Target, a bacterial LITAF domain-containing protein: MGPQTLFFNRNSFLPFLMMNEIQAAEKLQQFAVDKELPFRETALFGVKCPYCGKSDRIRTLEHPEELKDRFTAEEMKRYSALWMTVAPCGEFLGICKFCLNIIKLLENRRRAEAL

Starting antibody Fv, numbered sequentially along each chain: VH: QVQLQESGPGLVAPSQSLSITCTVSGFSLTDYDVNWVRQPPGKGLEWLGMIDDDGYKDYNSALKSRLSISKDNSKSQVFLKMNSLHTDDTARYYCARPSRASLGYWGQGTTVTVSS VL: DIVLTQSPASLSASVGETVTITCRASGNVNNILAWYQQKQGKSPQLLVYYANSLADGVPSRFSGSGSGTQYSLKINSLQPDDFGSYYCQHGKGGKGTFGGGTKLEIK

The structures and binding effects described here are plausible, but all are computed and none has been measured.

## Candidate 1: light-chain Tyr50

The edit is light-chain Tyr50 to Ala. Of the starting template and this candidate, the template is predicted to be the far better binder. In CDR-L2, Tyr50 lies against the target's helical Gln29, Gln30 and Val33, and hydrogen-bonds to Gln29. Alanine keeps no steady contact, and neighbouring light-chain Tyr49 also loses target Val33. A methyl group is probably too small to cover this surface.

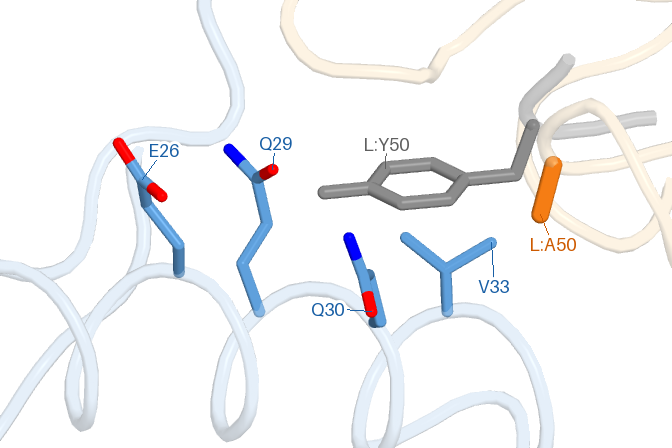
Light-chain Tyr50 to Ala, with the old side chain gray, the new one orange, and target Glu26, Gln29, Gln30 and Val33 blue. Each close-up shows one of several predicted models, with close polar atoms joined by dashes; the discussion ignores those that don't recur across predictions.

## Candidate 2: heavy-chain Asp52, light-chain Tyr49 and Gly93

With heavy-chain Asp52 to Ser, light-chain Tyr49 to Thr and light-chain Gly93 to Phe, interaction with the target is expected to be strongly disfavoured. Serine gives up the salt bridges from CDR-H2 to target Arg57 and Lys97. In the framework, threonine only grazes target Val33 and lacks the tyrosine's hydrogen bond to target Asp34. Phe93, in CDR-L3, simply retains glycine's backbone hydrogen bond to target Phe98. Either loss could matter, but their effects cannot be separated.

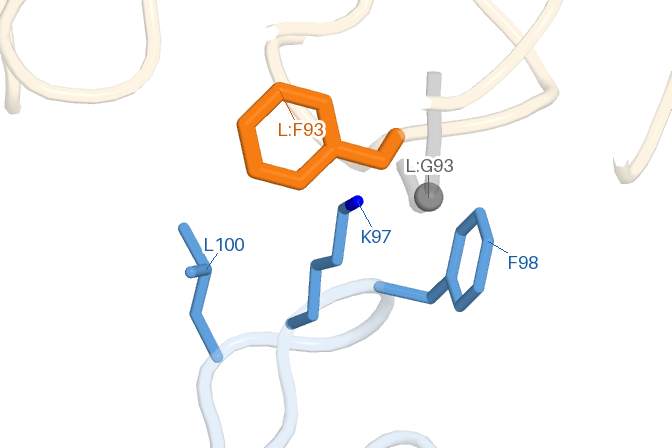
Light-chain Gly93 to Phe, beside target Lys97, Phe98 and Leu100.

## Candidate 3: light-chain Ile32

The edit is light-chain Ile32 to Pro, and predicted binding underperforms the template. Both side chains rest against target Leu100, so the contacts do not explain the decline. Proline restricts the backbone and may suit the shape of CDR-L1 less well.

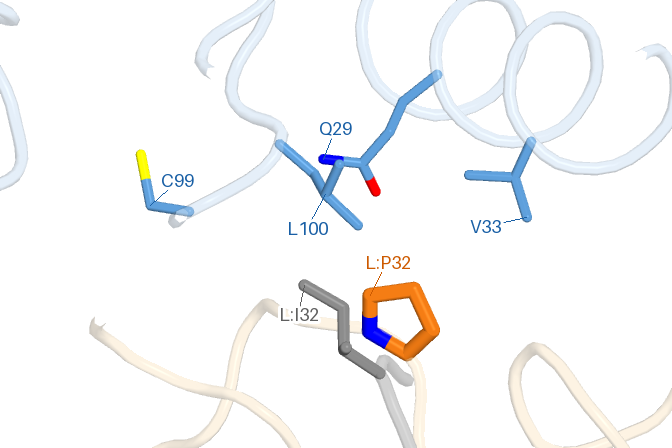
Light-chain Ile32 to Pro, with target Gln29, Val33, Cys99 and Leu100.

## Candidate 4: heavy-chain Asp52

Here heavy-chain Asp52 changes to Glu. The template is again the better predicted binder of the two. Glutamate preserves the salt bridges to target Arg57 and Lys97 and also packs against those residues, so no lost contact accounts for the result. Its longer, more flexible side chain may cost more to hold in place.

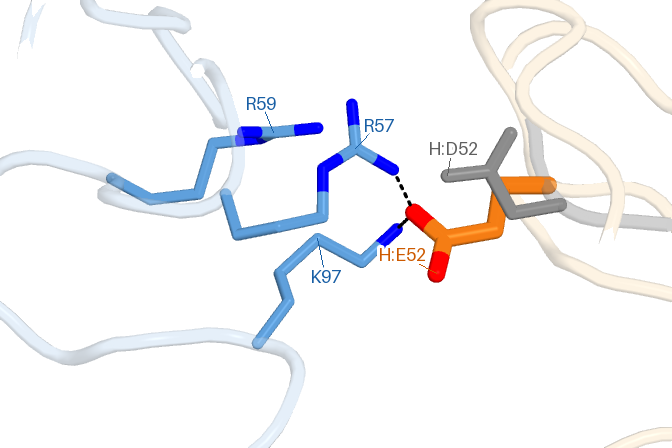
Heavy-chain Asp52 to Glu, near target Arg57, Arg59 and Lys97.

## Candidate 5: light-chain Tyr50

With light-chain Tyr50 to Asn, the modelled interaction is disfavoured, though less severely than with alanine. Asparagine hydrogen-bonds to the backbone of target Gln30 but replaces none of the ring's packing. Farther away, salt bridges from heavy-chain Asp33 to target Lys97 and from heavy-chain Asp53 to target Arg59 disappear. A small polar group seems a poor substitute for nonpolar bulk here.

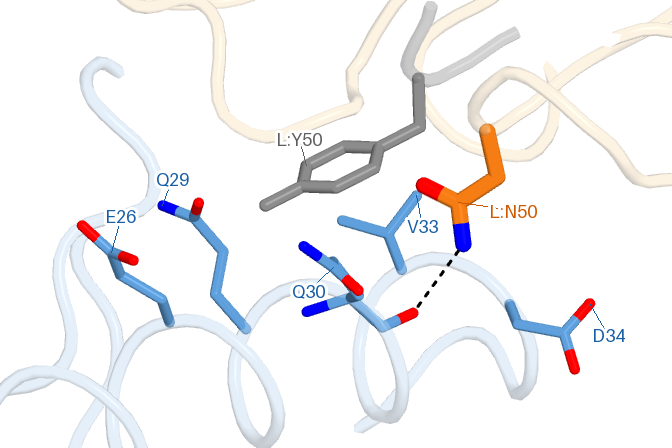
Light-chain Tyr50 to Asn, alongside target Gln29, Gln30, Val33 and Asp34.

## Candidate 6: heavy-chain Ser99 and Ala101, light-chain Tyr50

The edits are heavy-chain Ser99 to Tyr, heavy-chain Ala101 to Pro and light-chain Tyr50 to Phe. Predicted binding falls far below the template's. In the template's CDR-H3, Ser99 brushes target Glu36 and Ala101 rests on target Val33. Added bulk and a proline could distort that loop, while phenylalanine lacks the hydroxyl for bonding to target Gln29. The candidate has no reliable pose, so these explanations remain guesses.

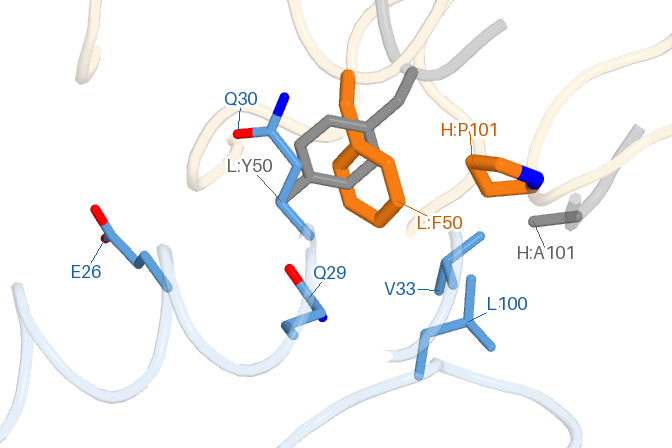
Light-chain Tyr50 to Phe and heavy-chain Ala101 to Pro, with target Gln29, Gln30, Val33 and Leu100.

## Candidate 7: heavy-chain Asp53, light-chain Tyr50 and Gly93

This candidate combines heavy-chain Asp53 to Tyr, light-chain Tyr50 to Leu and light-chain Gly93 to Gln. It is predicted to be a better binder than the template, and becomes the new template with all three edits.

Asp53, in CDR-H2, forms salt bridges with target Arg59 and Lys97 but sits close to the like charge of target Glu41. Neutral tyrosine hydrogen-bonds to Glu41 and Arg59 and packs against Glu41 and Lys97, plausibly a better match for a patch of mixed charge. Leu50 supplies nonpolar contact with target Val33 and Asp34, while Gln93 only skims target Phe98.

The pose also shifts: light-chain Asn28 and Asn30 gain hydrogen bonds to target Glu26, and light-chain Tyr49 loses its hold on target Val33 and Asp34. No single edit can take the credit.

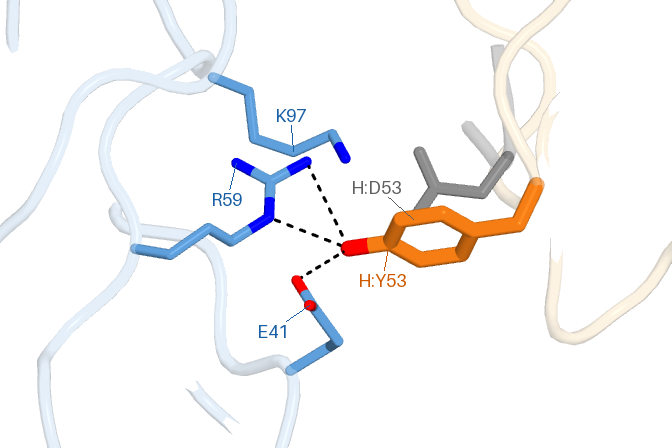
Heavy-chain Asp53 to Tyr, among target Glu41, Arg59 and Lys97.

## Candidate 8: heavy-chain Asp52 and Tyr56, light-chain Asn31

With heavy-chain Asp52 to Glu, heavy-chain Tyr56 to Arg and light-chain Asn31 to Gln, interaction is expected to be disfavoured relative to the new template. Glu52 keeps the salt bridges to target Arg57 and Lys97. Where Tyr56 lay against target Arg57, arginine brings a like charge, although it pairs with target Asp56. Gln31 loses a faint contact with target Gln30. The pose shifts, and heavy-chain Tyr53 loses its hydrogen bonds, which may outweigh the new pairing.

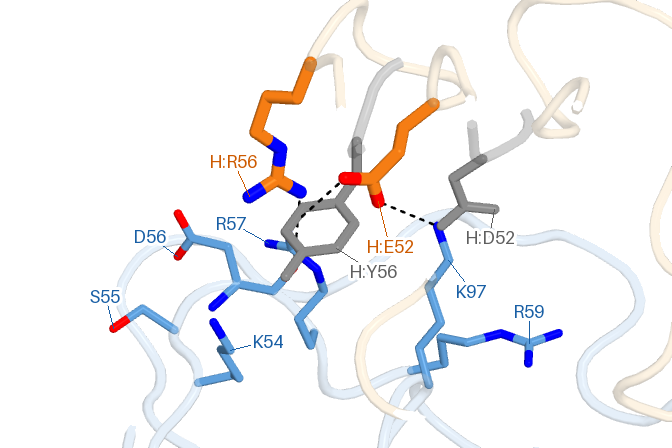
Heavy-chain Tyr56 to Arg and Asp52 to Glu, with target Asp56, Arg57, Arg59 and Lys97.

## Candidate 9: light-chain Lys95

The edit is light-chain Lys95 to Ile. Predicted binding outperforms the template, so Ile95 is carried forward. In CDR-L3, lysine only grazes target Phe98, and isoleucine has no steady target contact at all. The gains lie elsewhere: heavy-chain Arg100 forms a salt bridge with target Glu36, and light-chain Lys92 hydrogen-bonds to the backbone of target Cys99. Light-chain Ile32 also trades target Leu100 for Val33. The benefit appears indirect, perhaps through how the loops settle.

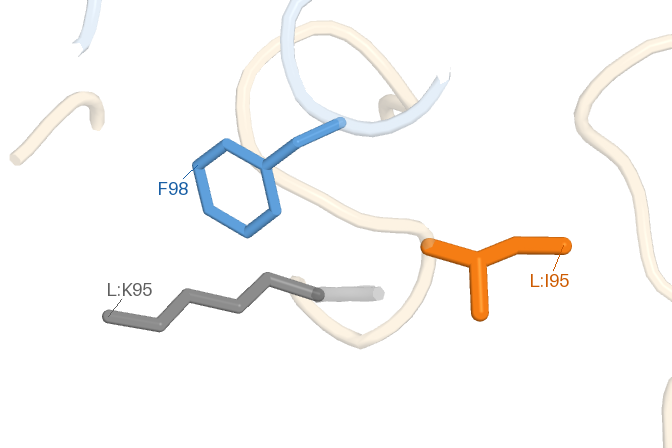
Light-chain Lys95 to Ile, near target Phe98.

## Candidate 10: heavy-chain Asp58 and Arg100, light-chain Asn30

The edits are heavy-chain Asp58 to Asn, heavy-chain Arg100 to Ser and light-chain Asn30 to Thr. Of the two designs, the template is the far better predicted binder, and the candidate cannot be placed with confidence. Asp58 has little contact to lose, but Arg100 stretches across target Val33, Asp34 and Glu36, and Asn30 hydrogen-bonds to target Glu26, Gln29 and Gln30. Serine lacks arginine's reach and charge, and threonine lacks asparagine's amide. Either change could undermine the interface.

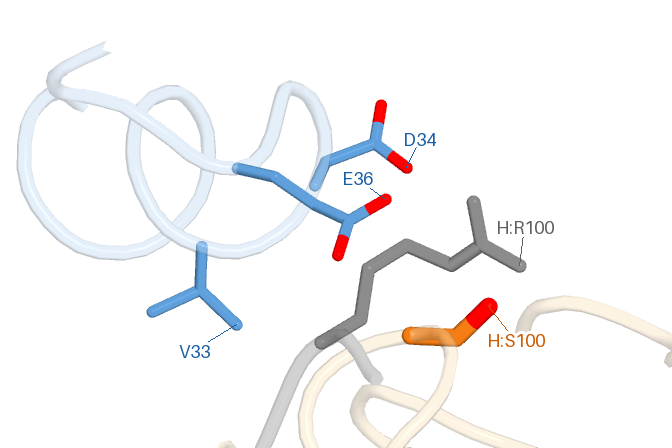
Heavy-chain Arg100 to Ser, overlaid on the template's pose, with target Val33, Asp34 and Glu36.

## Candidate 11: heavy-chain Ser99, light-chain Tyr49 and Gly94

With heavy-chain Ser99 to Ala, light-chain Tyr49 to Gly and light-chain Gly94 to Asn, the computed interaction is disfavoured. Alanine removes the hydrogen bond that Ser99 now makes to target Glu36, and Gly49 loses a marginal contact with target Asp34. Asn94 keeps the backbone hydrogen bond to target Phe98 and adds packing there. However, the links from heavy-chain Arg100 to target Glu36 and from light-chain Lys92 to target Cys99 are lost, possibly contributing to the decline.

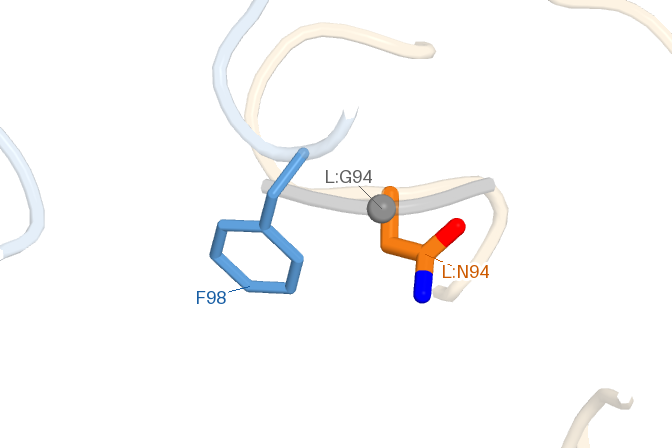
Light-chain Gly94 to Asn, next to target Phe98.

## Candidate 12: light-chain Tyr49, Leu50 and Gly91

The light-chain edits are Tyr49 to Trp, Leu50 to Val and Gly91 to Tyr. Binding is predicted to underperform the template by a wide margin. Valine shortens the side chain covering target Val33 and Asp34. The new rings occupy positions that had only glancing contacts, Tyr49 with target Asp34 and Gly91 with target Phe98 and Leu100. Crowding is possible, but with no dependable pose the cause stays open.

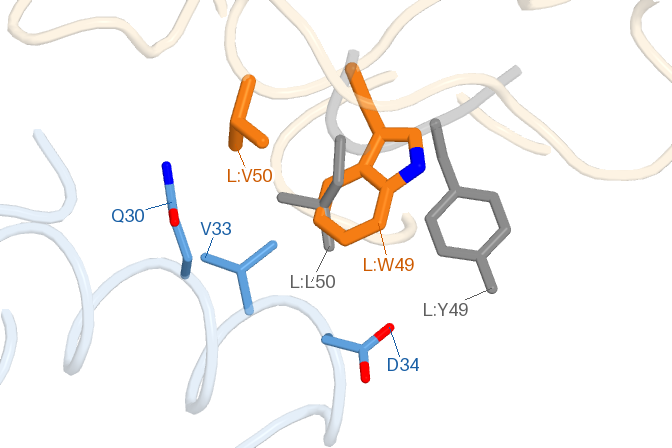
Light-chain Leu50 to Val and Tyr49 to Trp, with target Gln30, Val33 and Asp34.

## Candidate 13: heavy-chain Asp52 and Tyr53, light-chain Leu50

This candidate carries heavy-chain Asp52 to Ser, heavy-chain Tyr53 to Arg and light-chain Leu50 to Ile. Neither it nor the template is clearly the better predicted binder, so the template stays. Serine drops the salt bridge to target Arg57. Arg53 forms one with target Glu41, replacing tyrosine's broader contacts, and heavy-chain Asp58 gains one with target Lys54. Isoleucine covers target Val33 and Asp34 as leucine does. Gains and losses may cancel, and Asp52 appears dispensable in this combination.

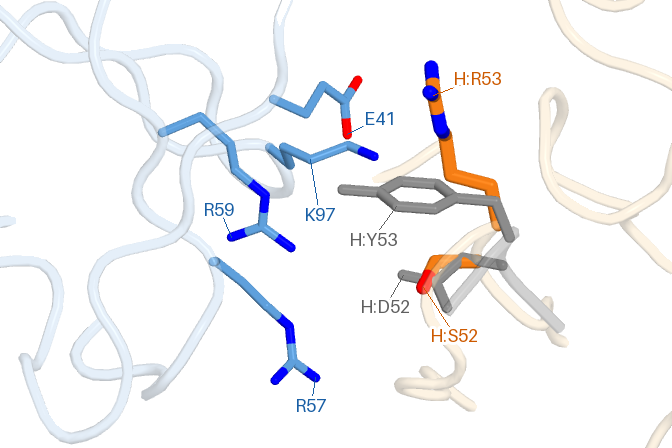
Heavy-chain Tyr53 to Arg and Asp52 to Ser, with target Glu41, Arg57, Arg59 and Lys97.

## Candidate 14: light-chain Lys92

With light-chain Lys92 to Tyr, interaction is predicted to be disfavoured. Tyrosine keeps a hydrogen bond to target Asn101 and packs against target Gln29, but loses lysine's bond to the backbone of target Cys99. The salt bridge from heavy-chain Arg100 to target Glu36 also goes. A flexible, amine-tipped side chain probably reaches that backbone more easily than a rigid ring.

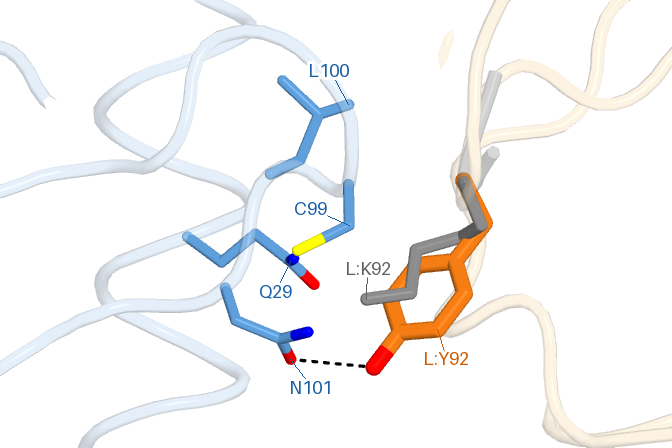
Light-chain Lys92 to Tyr, with target Gln29, Cys99, Leu100 and Asn101.

## Candidate 15: heavy-chain Asp54, light-chain Tyr49 and Lys92

The edits are heavy-chain Asp54 to Met, light-chain Tyr49 to Lys and light-chain Lys92 to Val. Expected binding falls well short of the template's, and no trustworthy pose emerges. Methionine cannot reproduce Asp54's salt bridges with target Arg57 and Arg59, and valine's side chain cannot hydrogen-bond to target Cys99 or Asn101. Lys49 puts a charge where tyrosine only brushed target Asp34. The lost polar groups are likely contributors, though no edit is isolated.

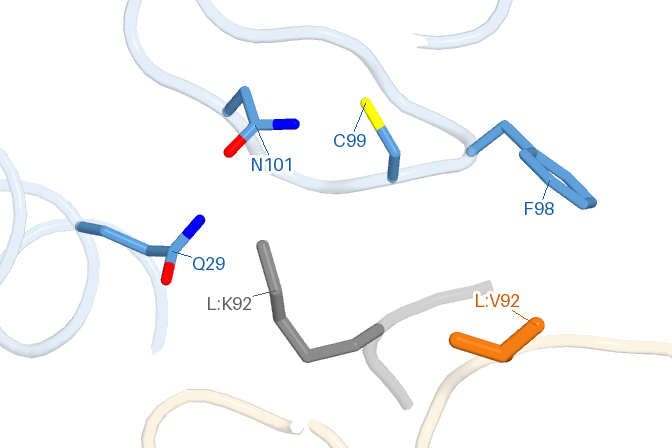
Light-chain Lys92 to Val, overlaid on the template's pose, with target Gln29, Phe98, Cys99 and Asn101.

## The resulting design

Candidate 9 is the best overall, with a confidently modelled interface and far better predicted binding than the start. It carries heavy-chain Asp53 to Tyr, plus light-chain Tyr50 to Leu, Gly93 to Gln and Lys95 to Ile.

Its sequence: VH: QVQLQESGPGLVAPSQSLSITCTVSGFSLTDYDVNWVRQPPGKGLEWLGMIDYDGYKDYNSALKSRLSISKDNSKSQVFLKMNSLHTDDTARYYCARPSRASLGYWGQGTTVTVSS VL: DIVLTQSPASLSASVGETVTITCRASGNVNNILAWYQQKQGKSPQLLVYLANSLADGVPSRFSGSGSGTQYSLKINSLQPDDFGSYYCQHGKQGIGTFGGGTKLEIK

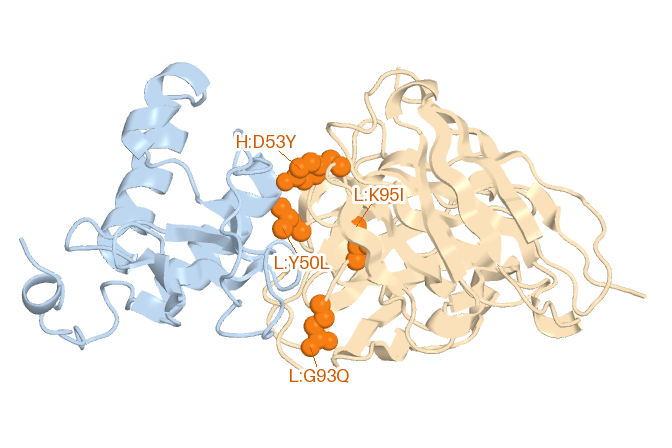
The whole final complex, with the target pale blue, the antibody pale orange, and side chains that differ from the start as orange spheres.

## What the target wants

Facing target Arg57, Arg59 and Lys97, the predictions favour short acidic side chains: heavy-chain Asp33, Asp52 and Asp54, although Asp52 can be spared in some combinations. Heavy-chain Tyr56 packs against target Arg57. At heavy-chain position 53, beside target Glu41, tyrosine or arginine appears more suitable than an acid, though each was tried only with other edits.

Along the target's helical surface, they favour a sizeable side chain at light-chain position 50 covering target Val33, with light-chain Ile32 alongside and the amides of light-chain Asn28 and Asn30 supplying hydrogen bonds. Heavy-chain Ser99 and Arg100 offer a hydroxyl and a positive charge to target Glu36. Around target Phe98 to Asn101, the preferred design uses the backbone of light-chain Gly94 and the long reach of Lys92. Nearby, light-chain position 95 does better as isoleucine than lysine, without steady target contact.

The predictions argue against alanine or asparagine at light-chain position 50, proline at light-chain 32, tyrosine at light-chain 92 and glutamate at heavy-chain 52. They also discourage removing several well-connected polar side chains at once.